Substitutions in a minibinder directed at a bacterial DNA topoisomerase

The target was a bacterial DNA topoisomerase (ATP-hydrolyzing).

Target sequence: MSEHQYDESKIKTLSSLEHIRKRPGMYIGRLGNGSDPDDGIYILLKEVVDNAVDEYIMGYGKQVDISIEESGRCRVRDYGRGIPLGKVVECVSVINTGAKYNTDVFQFSVGLNGVGTKAVNALSEQFTVCAFRKGRFKKAVFEHGTLVDEEEGETEEKDGTLIEFLPDTASFPRYSFDMQYVDQRLWRYAYLNAGLILYLDAPSLQEETEEEEAKKTHRQRKNTTQQRGSSTCWKKNSATEISILLSSFLKPL

Starting binder sequence: MKRIFMKGALITKLDDKVIITVLKDFVPSYNAEDLIESAIDDFDDFTIKQFKDKDGNPVFIITDNN

Predicted starting complex, target first:
Amino acid sequence: MSEHQYDESKIKTLSSLEHIRKRPGMYIGRLGNGSDPDDGIYILLKEVVDNAVDEYIMGYGKQVDISIEESGRCRVRDYGRGIPLGKVVECVSVINTGAKYNTDVFQFSVGLNGVGTKAVNALSEQFTVCAFRKGRFKKAVFEHGTLVDEEEGETEEKDGTLIEFLPDTASFPRYSFDMQYVDQRLWRYAYLNAGLILYLDAPSLQEETEEEEAKKTHRQRKNTTQQRGSSTCWKKNSATEISILLSSFLKPL
Amino acid sequence: MKRIFMKGALITKLDDKVIITVLKDFVPSYNAEDLIESAIDDFDDFTIKQFKDKDGNPVFIITDNN
Repeated sequence: MSEHQYDESKIKTLSSLEHIRKRPGMYIGRLGNGSDPDDGIYILLKEVVDNAVDEYIMGYGKQVDISIEESGRCRVRDYGRGIPLGKVVECVSVINTGAKYNTDVFQFSVGLNGVGTKAVNALSEQFTVCAFRKGRFKKAVFEHGTLVDEEEGETEEKDGTLIEFLPDTASFPRYSFDMQYVDQRLWRYAYLNAGLILYLDAPSLQEETEEEEAKKTHRQRKNTTQQRGSSTCWKKNSATEISILLSSFLKPL
Repeated sequence: MKRIFMKGALITKLDDKVIITVLKDFVPSYNAEDLIESAIDDFDDFTIKQFKDKDGNPVFIITDNN
């Protein structure tokens, strides 16, 4: 009884996601290497972030935490309701286009071209989903769309969902995230969703580039209305100085 | 490197700097001030420099003087 049911579930999962692995361009478009803003790695990230932002749109959670490692491993944490714990595996591994009610869980899994996070799962060397709900968690780990581990228990984590993925080398043999394209996509979410805050933790490669651009901008500012003596030192507890800084943002100038 | 995206502003926190970009045509969201204050909470003494980027957006660089 149990082995036959387990085998059918495994076979169904592999069958659902195997098509995506064979024809990734059909689901996420141009694969590329990250040098184009529409390359597949950005679409994978988009599908995961879209689900986190959808929780905000539904009125749950106002914060999305995103990290990108030098390896290409991405993490996206929302503070929404959390995937119902009994649905965690299904939501990221089973394609079901017409069987049941159109629920938030079903819409979470439909995504772009009807497959959403399932395509991310299928096209990842490792894909982890962890839902936190009412003091409990459910975690599932996949490799190329195949379930390889499950865990559940108690947690002190706030409600929400964590998705972690590493794009696979079969579809993305060489890639790197260009942080300009990542920034552009993340700012678009913020533009469209007043009150939403997205945090990005990424490699510090940009430290030198941003400093160089600031220096270039500083040299060119001699032709602006800003005075040369714009540098000012402040001490901690100078609430008035912070308010002065922010009022220059907020005034119609 | 940590970056915070909100409507009308981008805040980047580095070890010794906080960089703030404000979209010139937007009013930053209601919690931008709190986020900036939180980002520099561990700076006792700091310098603020103001610039404009290529698109005319104000950019502020807050440097920890140590």

All structures, and all gains, losses and unchanged outcomes described here, were estimated by computation rather than measured.

(1) The binder edit p.Phe51Trp was predicted to leave binding essentially unchanged, and the starting design remained the template. Phe51, on the binder's fourth strand, had rested against target Thr217, His218 and Arg221. The larger indole kept His218 but exchanged the other two for Ala214 and Lys215, apparently an even trade.

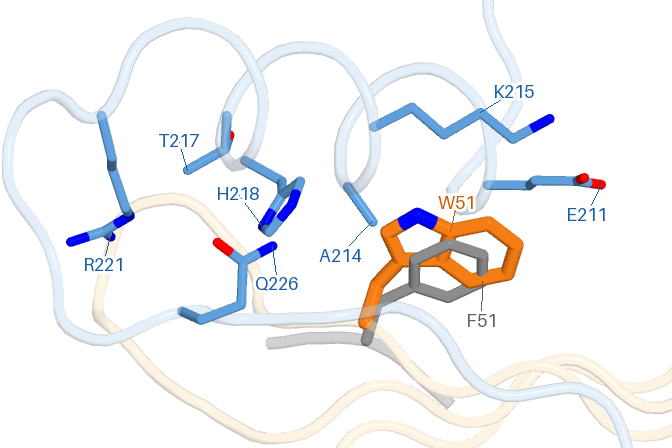
The p.Phe51Trp site with target Ala214, Lys215, Thr217, His218 and Arg221, showing the old side chain in gray, the new one in orange and target residues in blue. Here and below, any dashes link polar atoms that lie close in one sampled model; the text counts only contacts that most of the models share.

(2) The pair p.Pro28Ile/p.Leu35Phe was predicted to weaken binding and was discarded. Pro28, in the binder's first helix, had lain against target Phe249 and Leu250, while Leu35, in the second, only grazed target Ile197 and Tyr199. The variant could not be placed reliably on the target, so neither its new contacts nor the responsible edit could be identified.

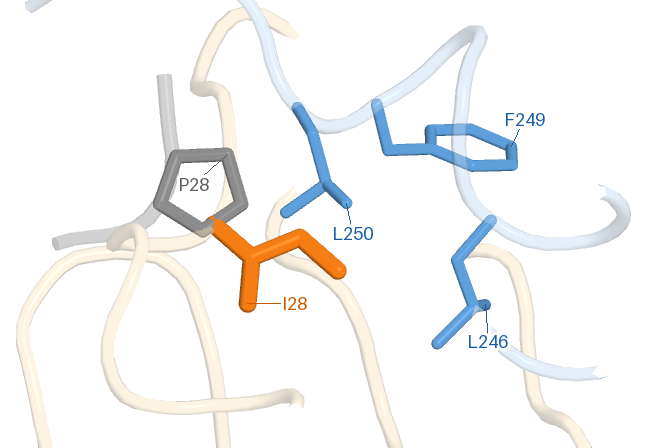
The p.Pro28Ile site with target Leu246, Phe249 and Leu250.

(3) With p.Phe5Tyr, binding was predicted to strengthen, and this variant became the template. Phe5, on the binder's first strand, had nestled among target Asp183, Leu186, Trp187, Leu198 and Leu200 and formed a backbone hydrogen bond with Leu198. Tyrosine preserved all of this and added a hydrogen bond to Asp183. Its hydroxyl probably suited a hydrophobic site with an acidic rim. The pose also shifted, bringing binder Lys7 against target Tyr191.

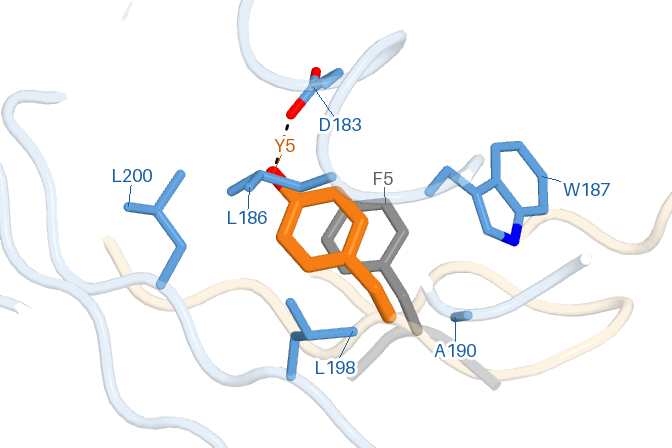
The p.Phe5Tyr site with target Asp183, Leu186, Trp187, Leu198 and Leu200.

(4) Combining p.Lys24Arg/p.Gln50Tyr was predicted to weaken binding, so the template was kept. Neither lysine nor arginine at position 24, in the binder's first helix, engaged the target consistently. On the fourth strand, Tyr50 met target Phe249 just as glutamine had, gaining no new partner. The binder moved and its Phe51 lost target Ala214, although neither edit could be singled out as the cause.

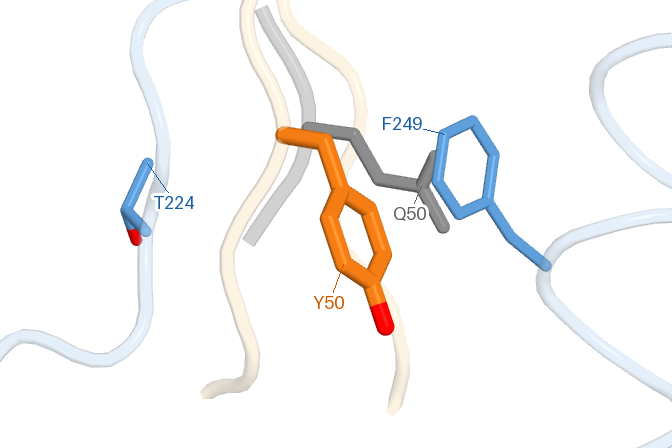
The p.Gln50Tyr site with target Thr224 and Phe249, the old binder superimposed on the new pose.

(5) The edits p.Asp45Glu/p.Gln50Phe, both on the fourth strand, were predicted to weaken binding and were not retained. Binder Asp45 had hydrogen-bonded to target His218 and touched Gln220, whereas glutamate merely brushed target residues 233–235. Phe50 left target Phe249 for a marginal contact with Gly229. In the altered pose, binder Met6 and Ala9 lost their backbone hydrogen bonds to target Trp187, and binder Lys7 lost target Tyr191. These distant losses may have mattered as much as the local ones.

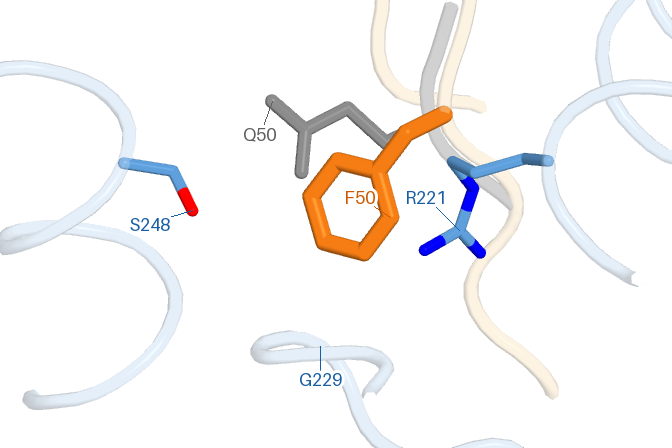
The p.Gln50Phe site with target Arg221, Gly229 and Ser248, the old binder superimposed on the new pose.

(6) For p.Asp45Asn/p.Lys52Pro, binding was predicted to stay about the same, and the template stood. Binder Asn45 also gave up target His218 and Gln220, only skimming Trp234 and Lys235. Position 52, on the same strand, had no lasting partner before or after. A change of pose brought binder Met1 and Arg3 against target Met179 and paired the backbones of binder Asp44 and target Lys236. The His218 hydrogen bond therefore seemed dispensable, at least when other contacts compensated.

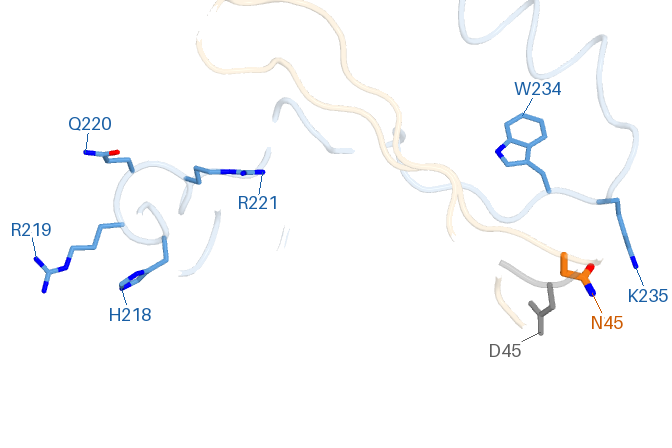
The p.Asp45Asn site with target His218, Gln220, Trp234 and Lys235.

(7) The combination p.Lys24Gln/p.Asp41Tyr was predicted to weaken binding greatly and was dropped. Neither binder Lys24 nor the loop residue Asp41 had held a stable target contact in the template, and no dependable placement emerged for the variant. The contacts did not explain the loss. Removing two charges and introducing a bulky ring might have disturbed the binder itself.

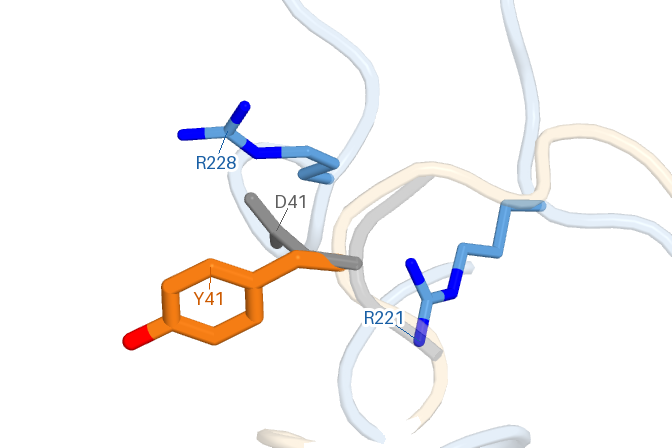
The p.Asp41Tyr site with target Arg221 and Arg228, the variant superimposed on the earlier design's pose.

(8) The edit p.Tyr5Ile was predicted to weaken binding severely, and tyrosine was retained. Binder Tyr5 had fitted among target Leu186, Trp187, Leu198 and Leu200 while hydrogen-bonding to Asp183. With isoleucine, the arrangement of the complex became uncertain. Because phenylalanine had supported an interface without a hydroxyl, the missing ring was the likelier cause: a short, branched side chain probably could not fill this site.

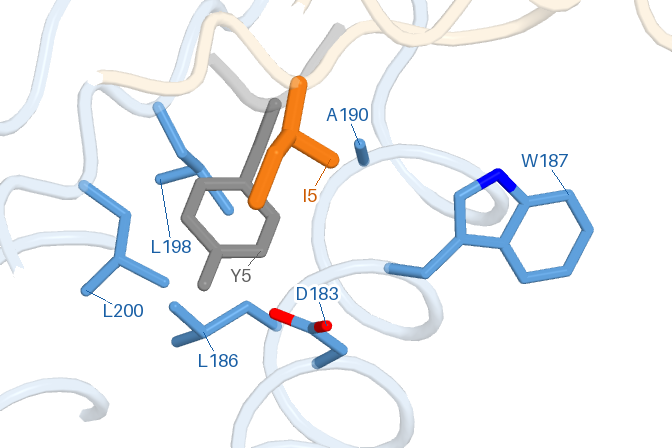
The p.Tyr5Ile site with target Asp183, Leu186, Trp187, Leu198 and Leu200.

(9) Together, p.Glu33Ile/p.Gln50Leu were predicted to weaken binding and were set aside. Position 33, in the binder's second helix, exchanged a glancing contact with target Leu246 for contact with Ser243, and Leu50 stayed against target Phe249. The shifted pose even added contacts, including a salt bridge from binder Arg3 to target Glu210, so the contacts gave no clear reason for the decline. All three variants with a more hydrophobic residue 50 had fared worse, but each carried a second edit.

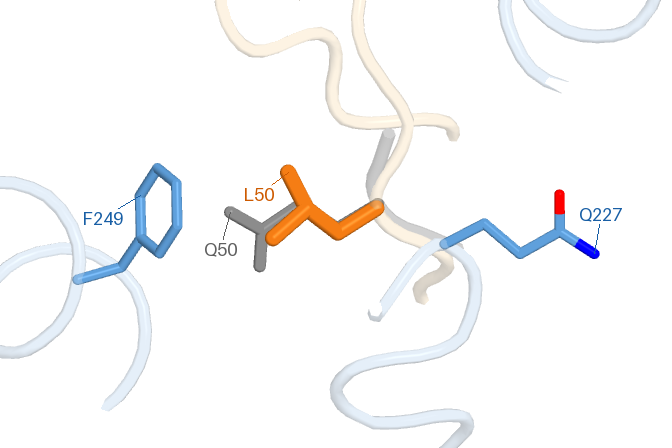
The p.Gln50Leu site with target Gln227 and Phe249, the old binder superimposed on the new pose.

(10) The edit p.Arg3Lys was predicted to strengthen binding markedly, giving a new template. On the binder's first strand, Arg3 had formed salt bridges with target Asp183 and Glu207 and a backbone hydrogen bond with Leu200. Lysine gave up Glu207, kept the other two bonds and lay against Leu200. As the pose adjusted, binder Met1, Thr21 and Val22 gained target Met179, Trp187 and Phe249, respectively, while binder Phe51 lost target Ala214. The slimmer cation may have let the strand seat better, outweighing the lost salt bridge.

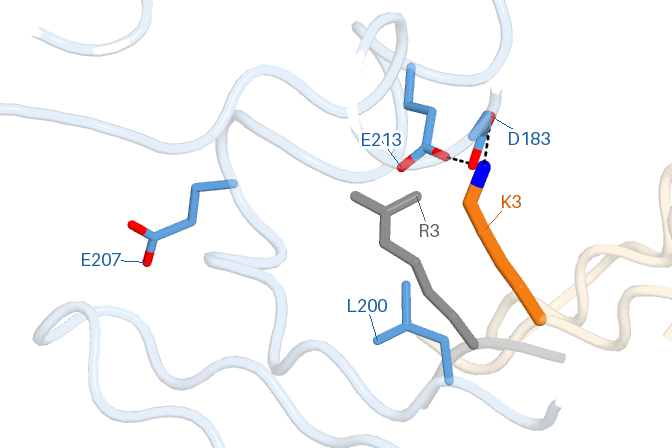
The p.Arg3Lys site with target Asp183, Leu200, Glu207 and Glu213.

(11) With p.Phe60Tyr, binding was predicted to weaken, and the template was unchanged. Phe60, on the binder's fifth strand, had leaned on target Phe249, but tyrosine found no consistent partner. The pose moved, separating binder Val22, Ile36 and Asp44 from target Phe249, Leu246 and Lys236, respectively. Unlike at position 5, the added hydroxyl gained no hydrogen bond to the target and was probably unwelcome in nonpolar surroundings.

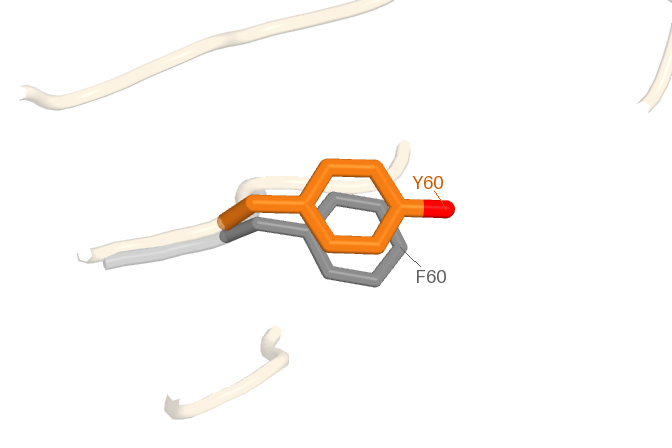
The p.Phe60Tyr site, the old binder superimposed on the new pose, with no target residue near enough to be drawn.

(12) The edit p.Ile48Leu was predicted to weaken binding and was not carried forward. Binder Ile48, on the fourth strand, had touched target Trp234 and Leu245 and made a backbone hydrogen bond with Thr232. Leucine kept Trp234 and swapped Leu245 for Ile242, but lost the hydrogen bond. Beta-branched isoleucine favors strand geometry, which may explain why new contacts elsewhere did not compensate.

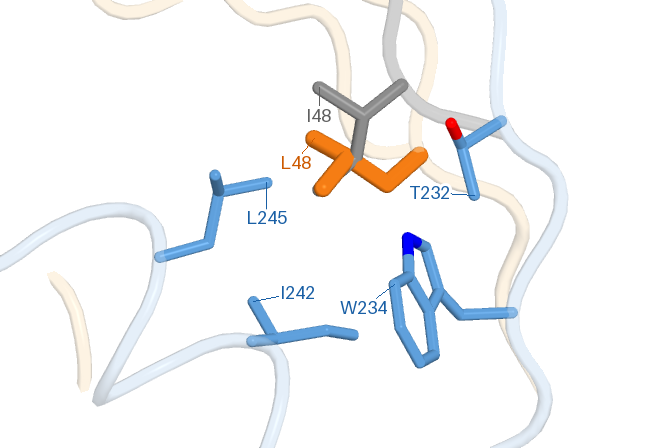
The p.Ile48Leu site with target Thr232, Trp234, Ile242 and Leu245.

(13) Introducing p.Glu37Met was predicted to weaken binding, so glutamate was kept. Glu37, in the binder's second helix, had scarcely reached target Ala239, whereas methionine settled against both Ala239 and Ile242. Further contacts appeared, including binder Phe60 with target Leu246. The added packing thus brought no net benefit, and the contacts left the outcome unexplained.

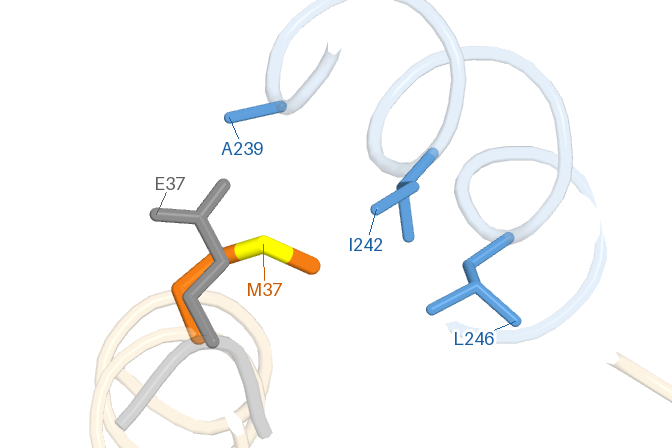
The p.Glu37Met site with target Ala239, Ile242 and Leu246.

(14) The pair p.Lys7Gln/p.Pro58Leu was predicted to strengthen binding, and both edits entered the template. In the loop after the binder's first strand, Gln7 retained lysine's contacts with target Tyr191 and Ala194 and added a hydrogen bond to the Tyr191 backbone. On the fifth strand, Leu58 just reached target Leu250, where proline had lacked a regular partner. The binder repositioned, its Met6 gaining target Ile197 while its Asp44 and Asp45 lost bonds to target Lys236 and Lys235. The glutamine hydrogen bond was a plausible contributor, but neither edit was tested alone.

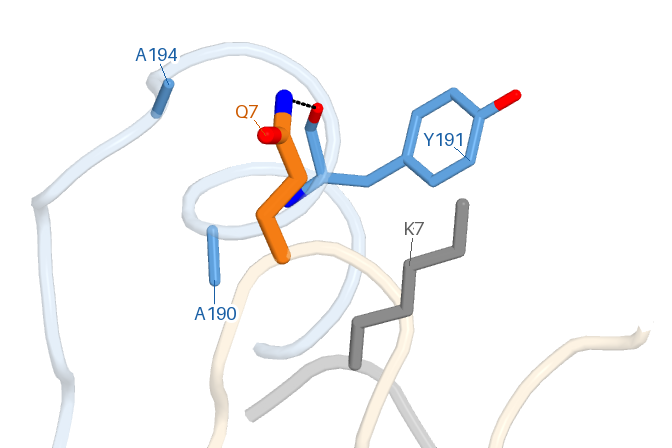
The p.Lys7Gln site with target Ala190, Tyr191 and Ala194.

(15) The edits p.Leu14Phe/p.Ile40Thr were predicted to strengthen binding and were adopted. Binder loop residue 14 only grazed target Ser204, both before and after, and position 40, in the second helix, lost its faint contact with target Ile242. In the new pose, binder Ala32 and Glu33 left target Leu246, and binder Gln50 left target Phe249. Direct contacts did not account for the gain, which may have reflected the binder's fold or placement.

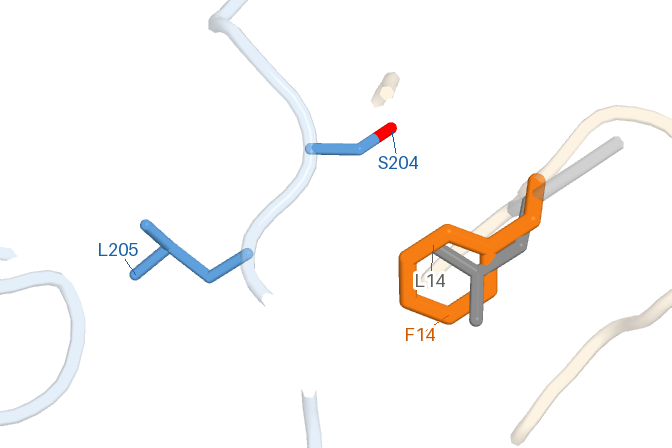
The p.Leu14Phe site with target Ser204 and Leu205, the old binder superimposed on the new pose.

Variant 15 was the best design overall, carrying p.Arg3Lys/p.Phe5Tyr/p.Lys7Gln/p.Leu14Phe/p.Ile40Thr/p.Pro58Leu. Its interface was modelled with confidence, and it was predicted to bind far more strongly than the starting design.

Final binder sequence: MKKIYMQGALITKFDDKVIITVLKDFVPSYNAEDLIESATDDFDDFTIKQFKDKDGNLVFIITDNN

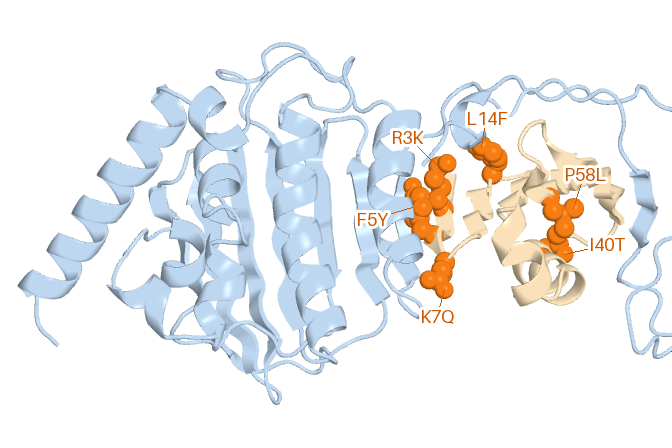
The whole final complex, with the target in pale blue, the binder in pale orange and side chains that differ from the start as orange spheres.

The predictions favored a binder whose first strand paired, through the backbones of positions 1, 3 and 5, with target Ala202, Leu200 and Leu198. Binder position 5 called for an aromatic ring beside target Leu186 and Trp187, preferably tyrosine to hydrogen-bond with Asp183. At position 3, lysine was preferred to arginine as the cationic partner of that same aspartate. Glutamine at position 7 offered a hydrogen bond to the target Tyr191 backbone, although its benefit was not isolated. Binder Leu10, Thr21, Leu23 and Phe26, which were never varied, provided a largely nonpolar cover for target Trp187 and Tyr191, and binder residues 49–51 formed a smaller patch at target Ala214 and Lys215.

The predictions argued against isoleucine at binder position 5, leucine at 48, tyrosine at 60 and methionine at 37, and, less certainly, against hydrophobic replacements for Gln50. Contacts with target residues 232–250 varied between poses and were absent from the final interface. Enlarging them appeared less useful than fitting the binder closely around target Asp183, Trp187, Tyr191 and the neighboring strand.